The target was the von Hippel-Lindau disease tumour suppressor beta domain-containing protein from Cyanophyceae.

Target sequence: MSLKNCFWTSAVILGTFATLMPVPVLAQKKHPAEEIGIRSVNGNLSTSITFVNNRQQIVKVQWLDYRGKRKFYKTLSPSEQYDQQTYLTHPWLITDTSNNSLYLFFPDAQPRTIEIQ

Starting nanobody, numbered sequentially: QVQLQESGGGLVQAGGSLRLSCTYSGQTSSISYLGWFRQAPGKERETVATIFVKFGITQYADAVKGRFTISRDNAKDTVYLEMNSLKPEDTAVYYCASLNQISPGYYTVNWGQGTQVTVSS

In silico complex, binder last:
């Protein structure tokens, strides 16, 4: 291994000082929708999403607001279920605990269950 | 994969009008959003207008609202940006992009090559 930046089980890029291994601050991974400025649009059709965390890791449920910025709503433990009232034109982002994007979901006109895998 | 190609850019006087076209091809059934974006020299790329394909819902940047219109001709696999009342600050390279759903919750972005719009005083 040429550098310490590859010793970790998660393949994280690390600093190169041989005698000092600071915990790296990893850049948060944006979802492609965030890169192109997808955001909530003011709308009148009320609906809901039930989020079910089927992962073994904790996830965060975040709203992409009217300016395309993340607004934190809920942390979901494995197997946890969470009902969220929303509007048809409002995208929702799922991240890990380090705020790296995992998924983006749009509501349906009918209440929708989303199983996070 | 989706390919996009812009056309219709050029030089226009302030107050004038221009229509940009973006033809898309490939795996077009995966397209969830289409949009127009712009980048002026030394500035970050910004969203101009988007259309949510499933419901036909449009969004506009505040700076262009009331002056620009995004529309789609599904038969021609083309999205348009009609630009009216153009101002010198609208000068930029305009890009077309698609947001494509690969699997539930997972998306990718494809970009066109860009077309120059120059608005003279």
């Amino acid at each position: 291994m040429s550098l310490k930046n590859c010793f970790w089980t998660s393949a994280v890029i690390l600093g190169t000082f041989a005698t000092l291994m600071p915990v790296p601050v990893l850049a948060q991974k944006k979802h492609p929708a965030e890169e192109i400025g997808i955001r909530s649009v003011n709308g009148n059709l009320s609906t809901s999403i039930t989020f079910v965390n089927n992962r073994q890791q904790i996830v965060k449920v975040q709203w992409l607001d009217y300016r395309g910025k993340r607004k934190f709503y809920k942390t979901l433990s494995p197997s946890e279920q969470y009902d969220q009232q929303t509007y048809l034109t409002h995208p929702w982002l799922i991240t890990d605990t380090s705020n790296n994007s995992l998924y983006l979901f749009f509501p349906d006109a009918q209440p929708r269950t989303i199983e996070i895998q | 994969q989706v390919q996009l190609q812009e056309s219709g850019g050029g030089l226009v006087q302030a107050g004038g009008s221009l229509r940009l076209s973006c033809t898309y091809s490939g795996q077009t059934s995966s397209i969830s959003y289409l949009g127009w974006f712009r980048q002026a020299p030394g500035k970050e790329r910004e969203t101009v207008a988007t259309i949510f394909v499933k419901f036909g819902i449009t969004q506009y940047a505040d700076a262009v609202k009331g002056r620009f219109t995004i529309s789609r001709d599904n038969a021609k696999d083309t999205v348009y940006l009609e630009m009216n009342s153009l101002k010198p600050e609208d000068t930029a390279v305009y890009y077309c992009a698609s947001l494509n759903q690969i699997s539930p919750g997972y998306y990718t972005v494809n970009w066109g090559q860009g077309t120059q719009v120059t608005v003279s005083s």

All structures and changes in binding described here were predicted, and none was measured.

With Y33I in CDR1 and G105R in CDR3, the binder was predicted to underperform the starting design. Binder I33 rested against target I38 and F106, as the tyrosine had. The backbone of G105 had hydrogen-bonded to target H31 and the backbone of target L104, whereas the arginine lost those bonds and lay against target Y103 and Q117.

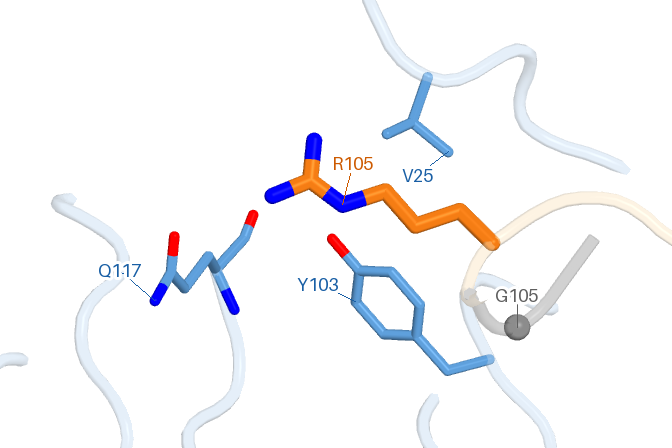
G105R near target Y103 and Q117, with the old binder laid onto the new pose, the old side chain gray, the new one orange and target residues blue. These views use one predicted model apiece and draw its polar contacts as dashes; some don't hold up in repeat predictions, and the text doesn't count them.

For G105R alone, the predicted outcome was a loss of affinity. The arginine hydrogen-bonded to target Y103 and the backbone of target Q117, but the glycine's backbone bonds disappeared again. Having no side chain, glycine probably let the loop approach closely enough to pair with the target's strand.

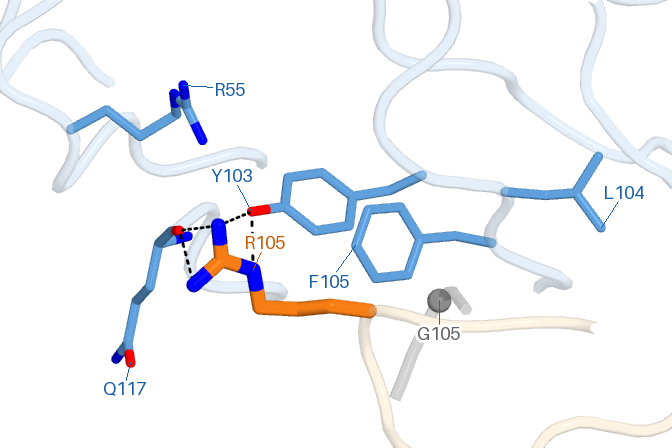
G105R with target Y103, L104, F105 and Q117.

K54R, in CDR2, made essentially no difference to predicted complex formation. Either positive side chain formed a salt bridge with target D108. Hydrogen bonds from binder Q59, Y60 and G105 dropped out of the model without an evident cost, and the lysine stayed.

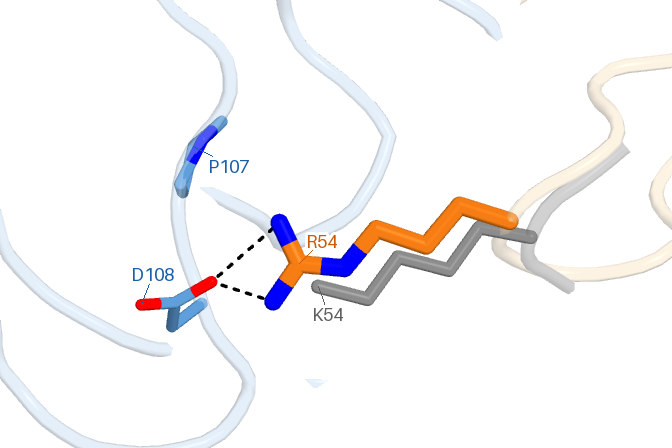
K54R with target P107 and D108.

The next mutant combined Y33V with P104E in CDR3, and its modelled grip tightened. The smaller V33 still touched target I38 but no longer target F106. Binder P104 had only grazed target Y103 and F105, while the glutamate leaned on F105 and formed a salt bridge with target R112. That charge pairing was a plausible source of the gain, although neither substitution was tested alone. This became the best design so far.

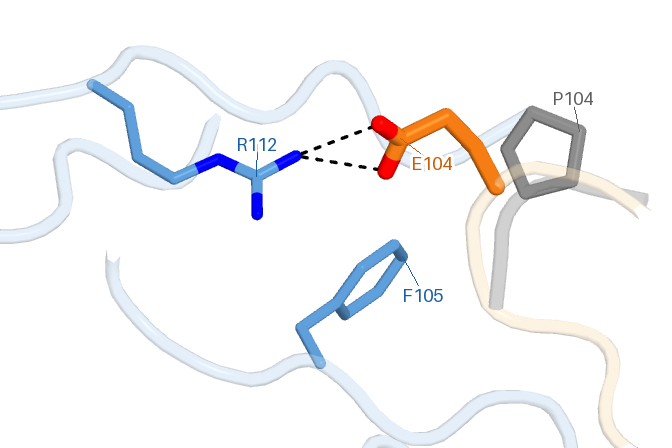
P104E with target F105 and R112.

A mutant carrying F55M in CDR2 and L99N in CDR3 was expected to come out far behind the best design so far. Binder F55 had lain against target L88 and A109, and binder L99 against target A33, I36 and I38. The mutant could not be placed reliably, so its contacts were unknown. Polar asparagine might have suited that hydrophobic patch poorly, but the effects could not be separated.

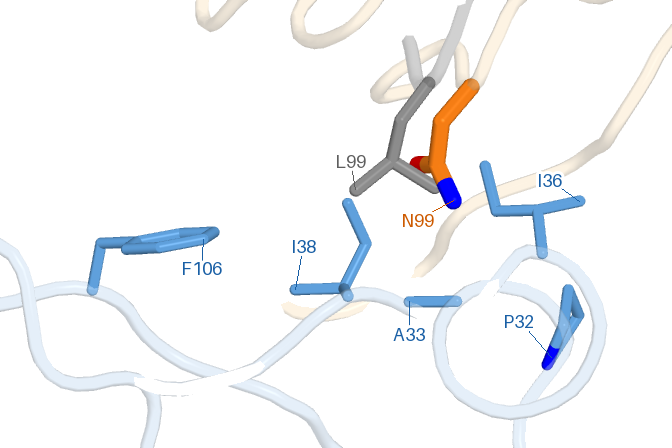
L99N with target P32, A33, I36, I38 and F106.

With F52L and F55L in CDR2, the binder roughly matched the best design so far in predicted affinity. The phenylalanines had covered target F106 and target L88 and A109, respectively, whereas the leucines made only glancing contacts. The pose shifted, binder K54 lost its salt bridge, and binder V33 reached target I36. The contacts did not explain why so little changed overall, and neither leucine was kept.

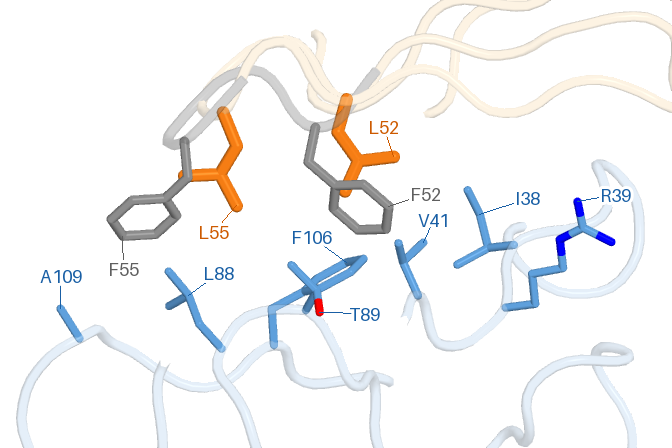
F52L and F55L with target I38, L88, T89, F106 and A109.

Pairing F52L with Q59F, also in CDR2, gave no clear change in predicted affinity. Binder L52 took over the contact with target F106, and F59 lay against target R39 and V41 as the glutamine had. The backbone of binder Y60 lost its hydrogen bond to R39. The new ring found no new partners, and the pair was left behind.

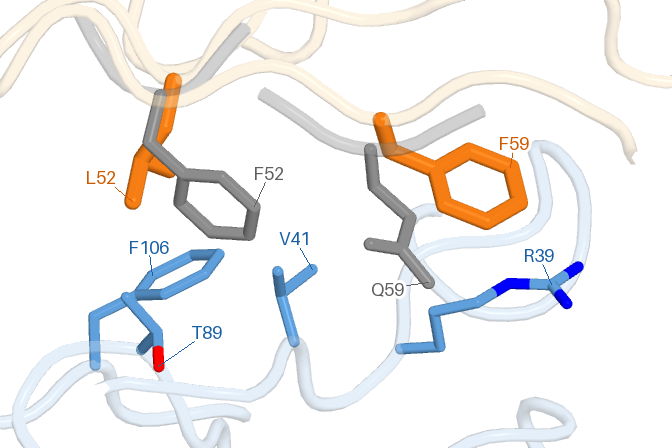
Q59F and F52L with target R39, V41, T89 and F106.

V33T together with G105I brought a large loss in predicted complex formation. Threonine, similar in shape to valine, kept the contact with target I38. Isoleucine met target Y103 and F105 but gave up the glycine's backbone bonds, and binder T47 lost its bond to the backbone of target I36. The earlier G105R result made position 105 the likelier cause.

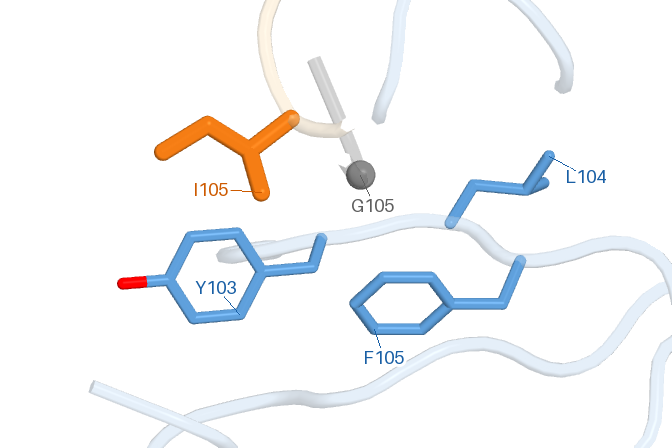
G105I with target Y103, L104 and F105.

The binder was next altered by F55Y and, in CDR3, Y106R, which strengthened its modelled hold. Binder Y55 preserved the ring's contacts with target L88 and A109 and added a hydrogen bond to the A109 backbone, something phenylalanine's side chain cannot do. Binder R106 rested on target Y103, as the tyrosine had. The new bond offered a possible explanation, but either substitution could have contributed. Both entered the best design so far.

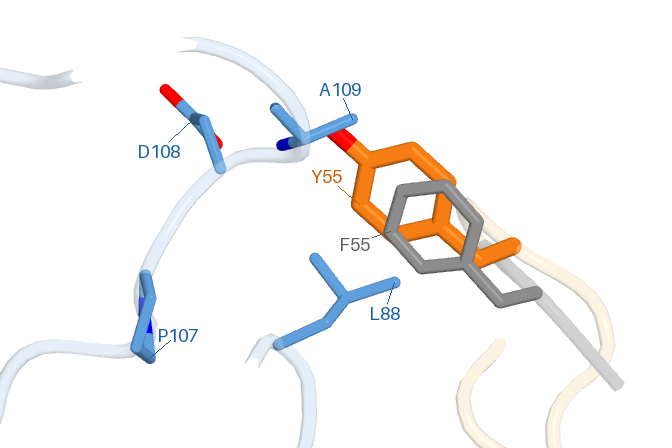
F55Y with target L88, P107, D108 and A109.

The mutant with Y55M and L99M was expected to finish about level with the best design so far, and was not carried forward. Binder M99 covered target A33, I36 and F106 just as leucine had. M55 retained target L88 but lost A109, and the K54 salt bridge vanished, perhaps offset by a bond from binder Q59 to the backbone of target R39. Tolerance of methionine at 55 pointed toward L99N as the trouble in the earlier pair.

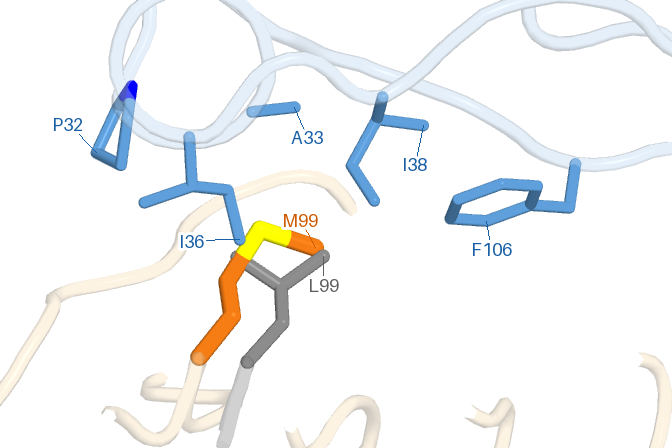
L99M with target P32, A33, I36, I38 and F106.

With F52I in place, the binder was predicted to perform about as well as the best design so far, which stayed unchanged. Isoleucine maintained the contact with target F106, and binder Q59 gained a bond to the backbone of target G37. Position 52 apparently did not need an aromatic ring.

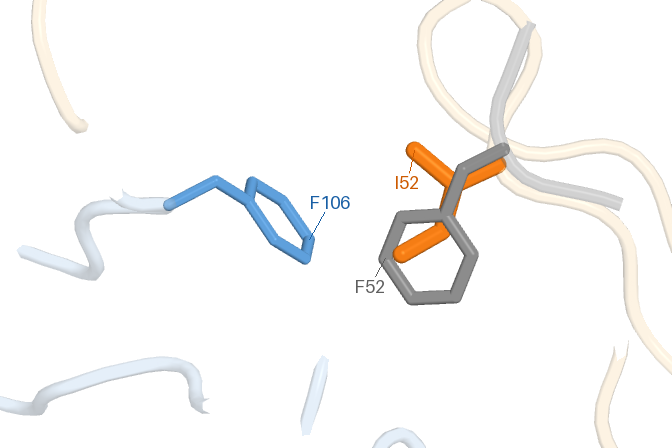
F52I with target F106.

For L99R with Y107N, both in CDR3, the prediction was a large loss of affinity. Binder L99 had sat on target A33, I36 and F106, and binder Y107 on target H31, L104 and F106. No trustworthy pose emerged for the mutant. A charge on the hydrophobic patch would plausibly be costly, echoing L99N, although Y107N could also have contributed.

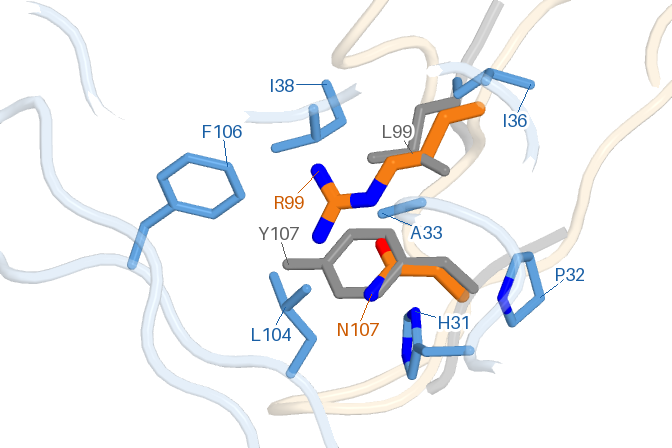
L99R and Y107N with target H31, A33, I36, L104 and F106.

G105S alone greatly weakened predicted complex formation. Serine touched target Y103, but the backbone bonds to target H31 and L104 were gone. The neighbours suffered too, with binder E104 leaving target F105 and binder R106 leaving target Y103. Even a small side chain seemed incompatible with the close fit or backbone shape that glycine allowed.

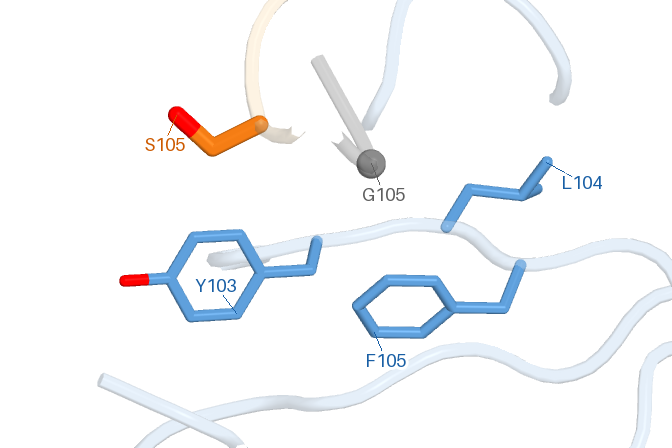
G105S with target Y103, L104 and F105.

The substitution F52Q tightened the binder's modelled grip. Glutamine lay against target F106 as phenylalanine had, so the visible differences were elsewhere. Binder Q59 gained hydrogen bonds to the backbones of target G37 and R39 while leaving target V41. Binder Y107 left target L104, and binder K65 came near the like charge of target R39. CDR2 may have settled more favorably, but similar Q59 bonds had appeared without a gain, so the contacts explained this only partly. This mutant became the best design so far.

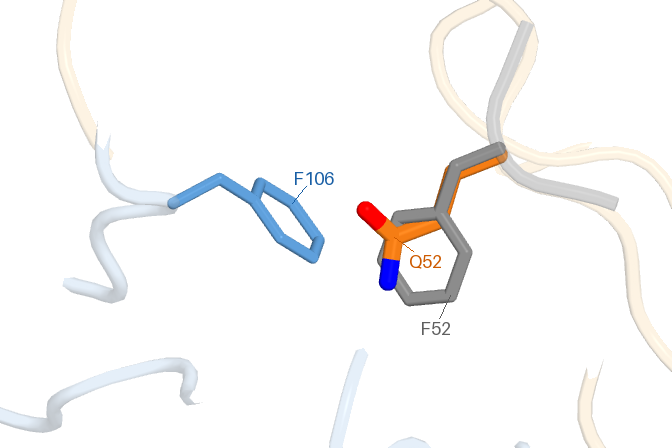
F52Q with target F106.

Y55L was expected to fall behind the best design so far. Leucine kept target L88 but lost the tyrosine's contacts with target D108 and A109, including the hydrogen bond. Binder Q52 also left target F106, and binder Q59 lost its bond to target G37. Since methionine had been tolerated in another background without the A109 bond, the cost probably involved this wider rearrangement.

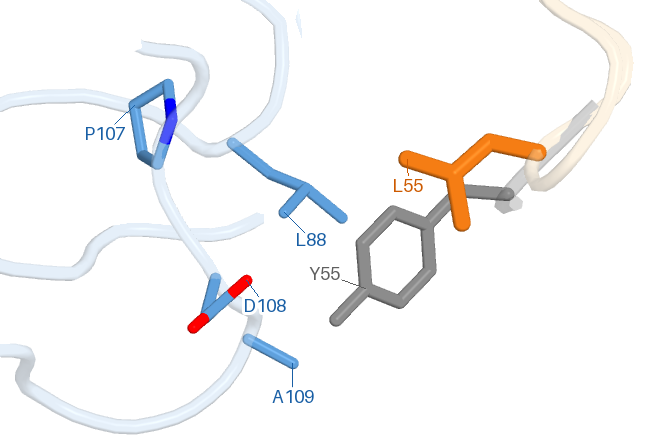
Y55L with target L88, P107, D108 and A109.

With Y107S, the binder roughly equalled the best design so far in predicted affinity, and the tyrosine was retained. The ring had rested on target H31 and F106, whereas serine only brushed target H31 and P32. Binder V33 and T50 picked up target F106 and I38, respectively, perhaps compensating. This tolerance further suggested that L99R had been the more damaging partner of Y107N.

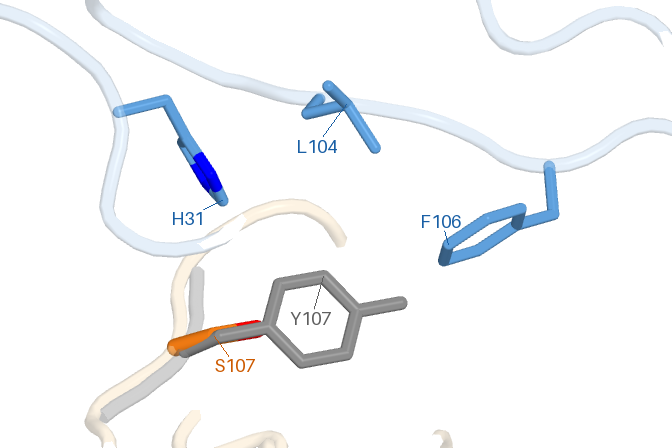
Y107S with target H31, L104 and F106.

The best design overall carried Y33V, F52Q, F55Y, P104E and Y106R. It had a confidently modelled interface and was predicted to bind far better than the starting nanobody.

Final sequence: QVQLQESGGGLVQAGGSLRLSCTYSGQTSSISVLGWFRQAPGKERETVATIQVKYGITQYADAVKGRFTISRDNAKDTVYLEMNSLKPEDTAVYYCASLNQISEGRYTVNWGQGTQVTVSS

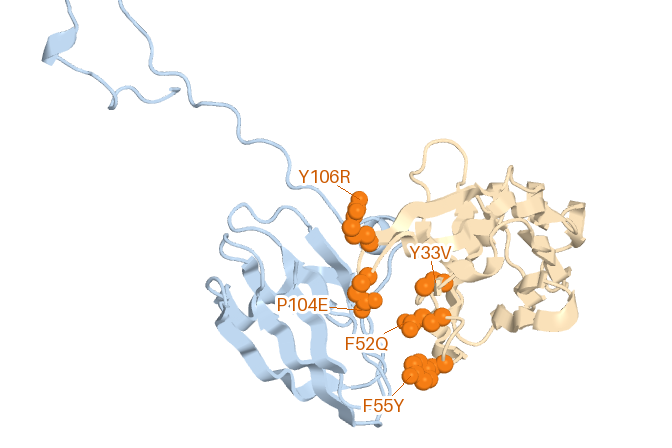
The final complex, with the target pale blue, the binder pale orange and side chains that differ from the start as orange spheres.

The predictions favored, most clearly, glycine at binder position 105, with its backbone bonded to target H31 and L104. They also favored a hydrophobic side chain, leucine or methionine, at binder 99, facing target A33, I36 and F106. Binder F37, V109 and W111 helped cover target I36 and V33 met target I38, though only the last of these positions was varied.

Around that core, the favored design placed glutamate at binder 104 opposite target R112, a positive side chain at 54 opposite target D108, and tyrosine at 55 across target L88 and A109. Glutamine did best at binder 52, beside target F106, while binder Q59 bonded to the backbones of target G37 and R39. Binder R106 lay on target Y103, with its own contribution unresolved, and position 107 tolerated a much smaller residue. The changes to avoid, by these predictions, were any side chain at 105, leucine in place of Y55 and, less certainly, a polar or charged residue at 99.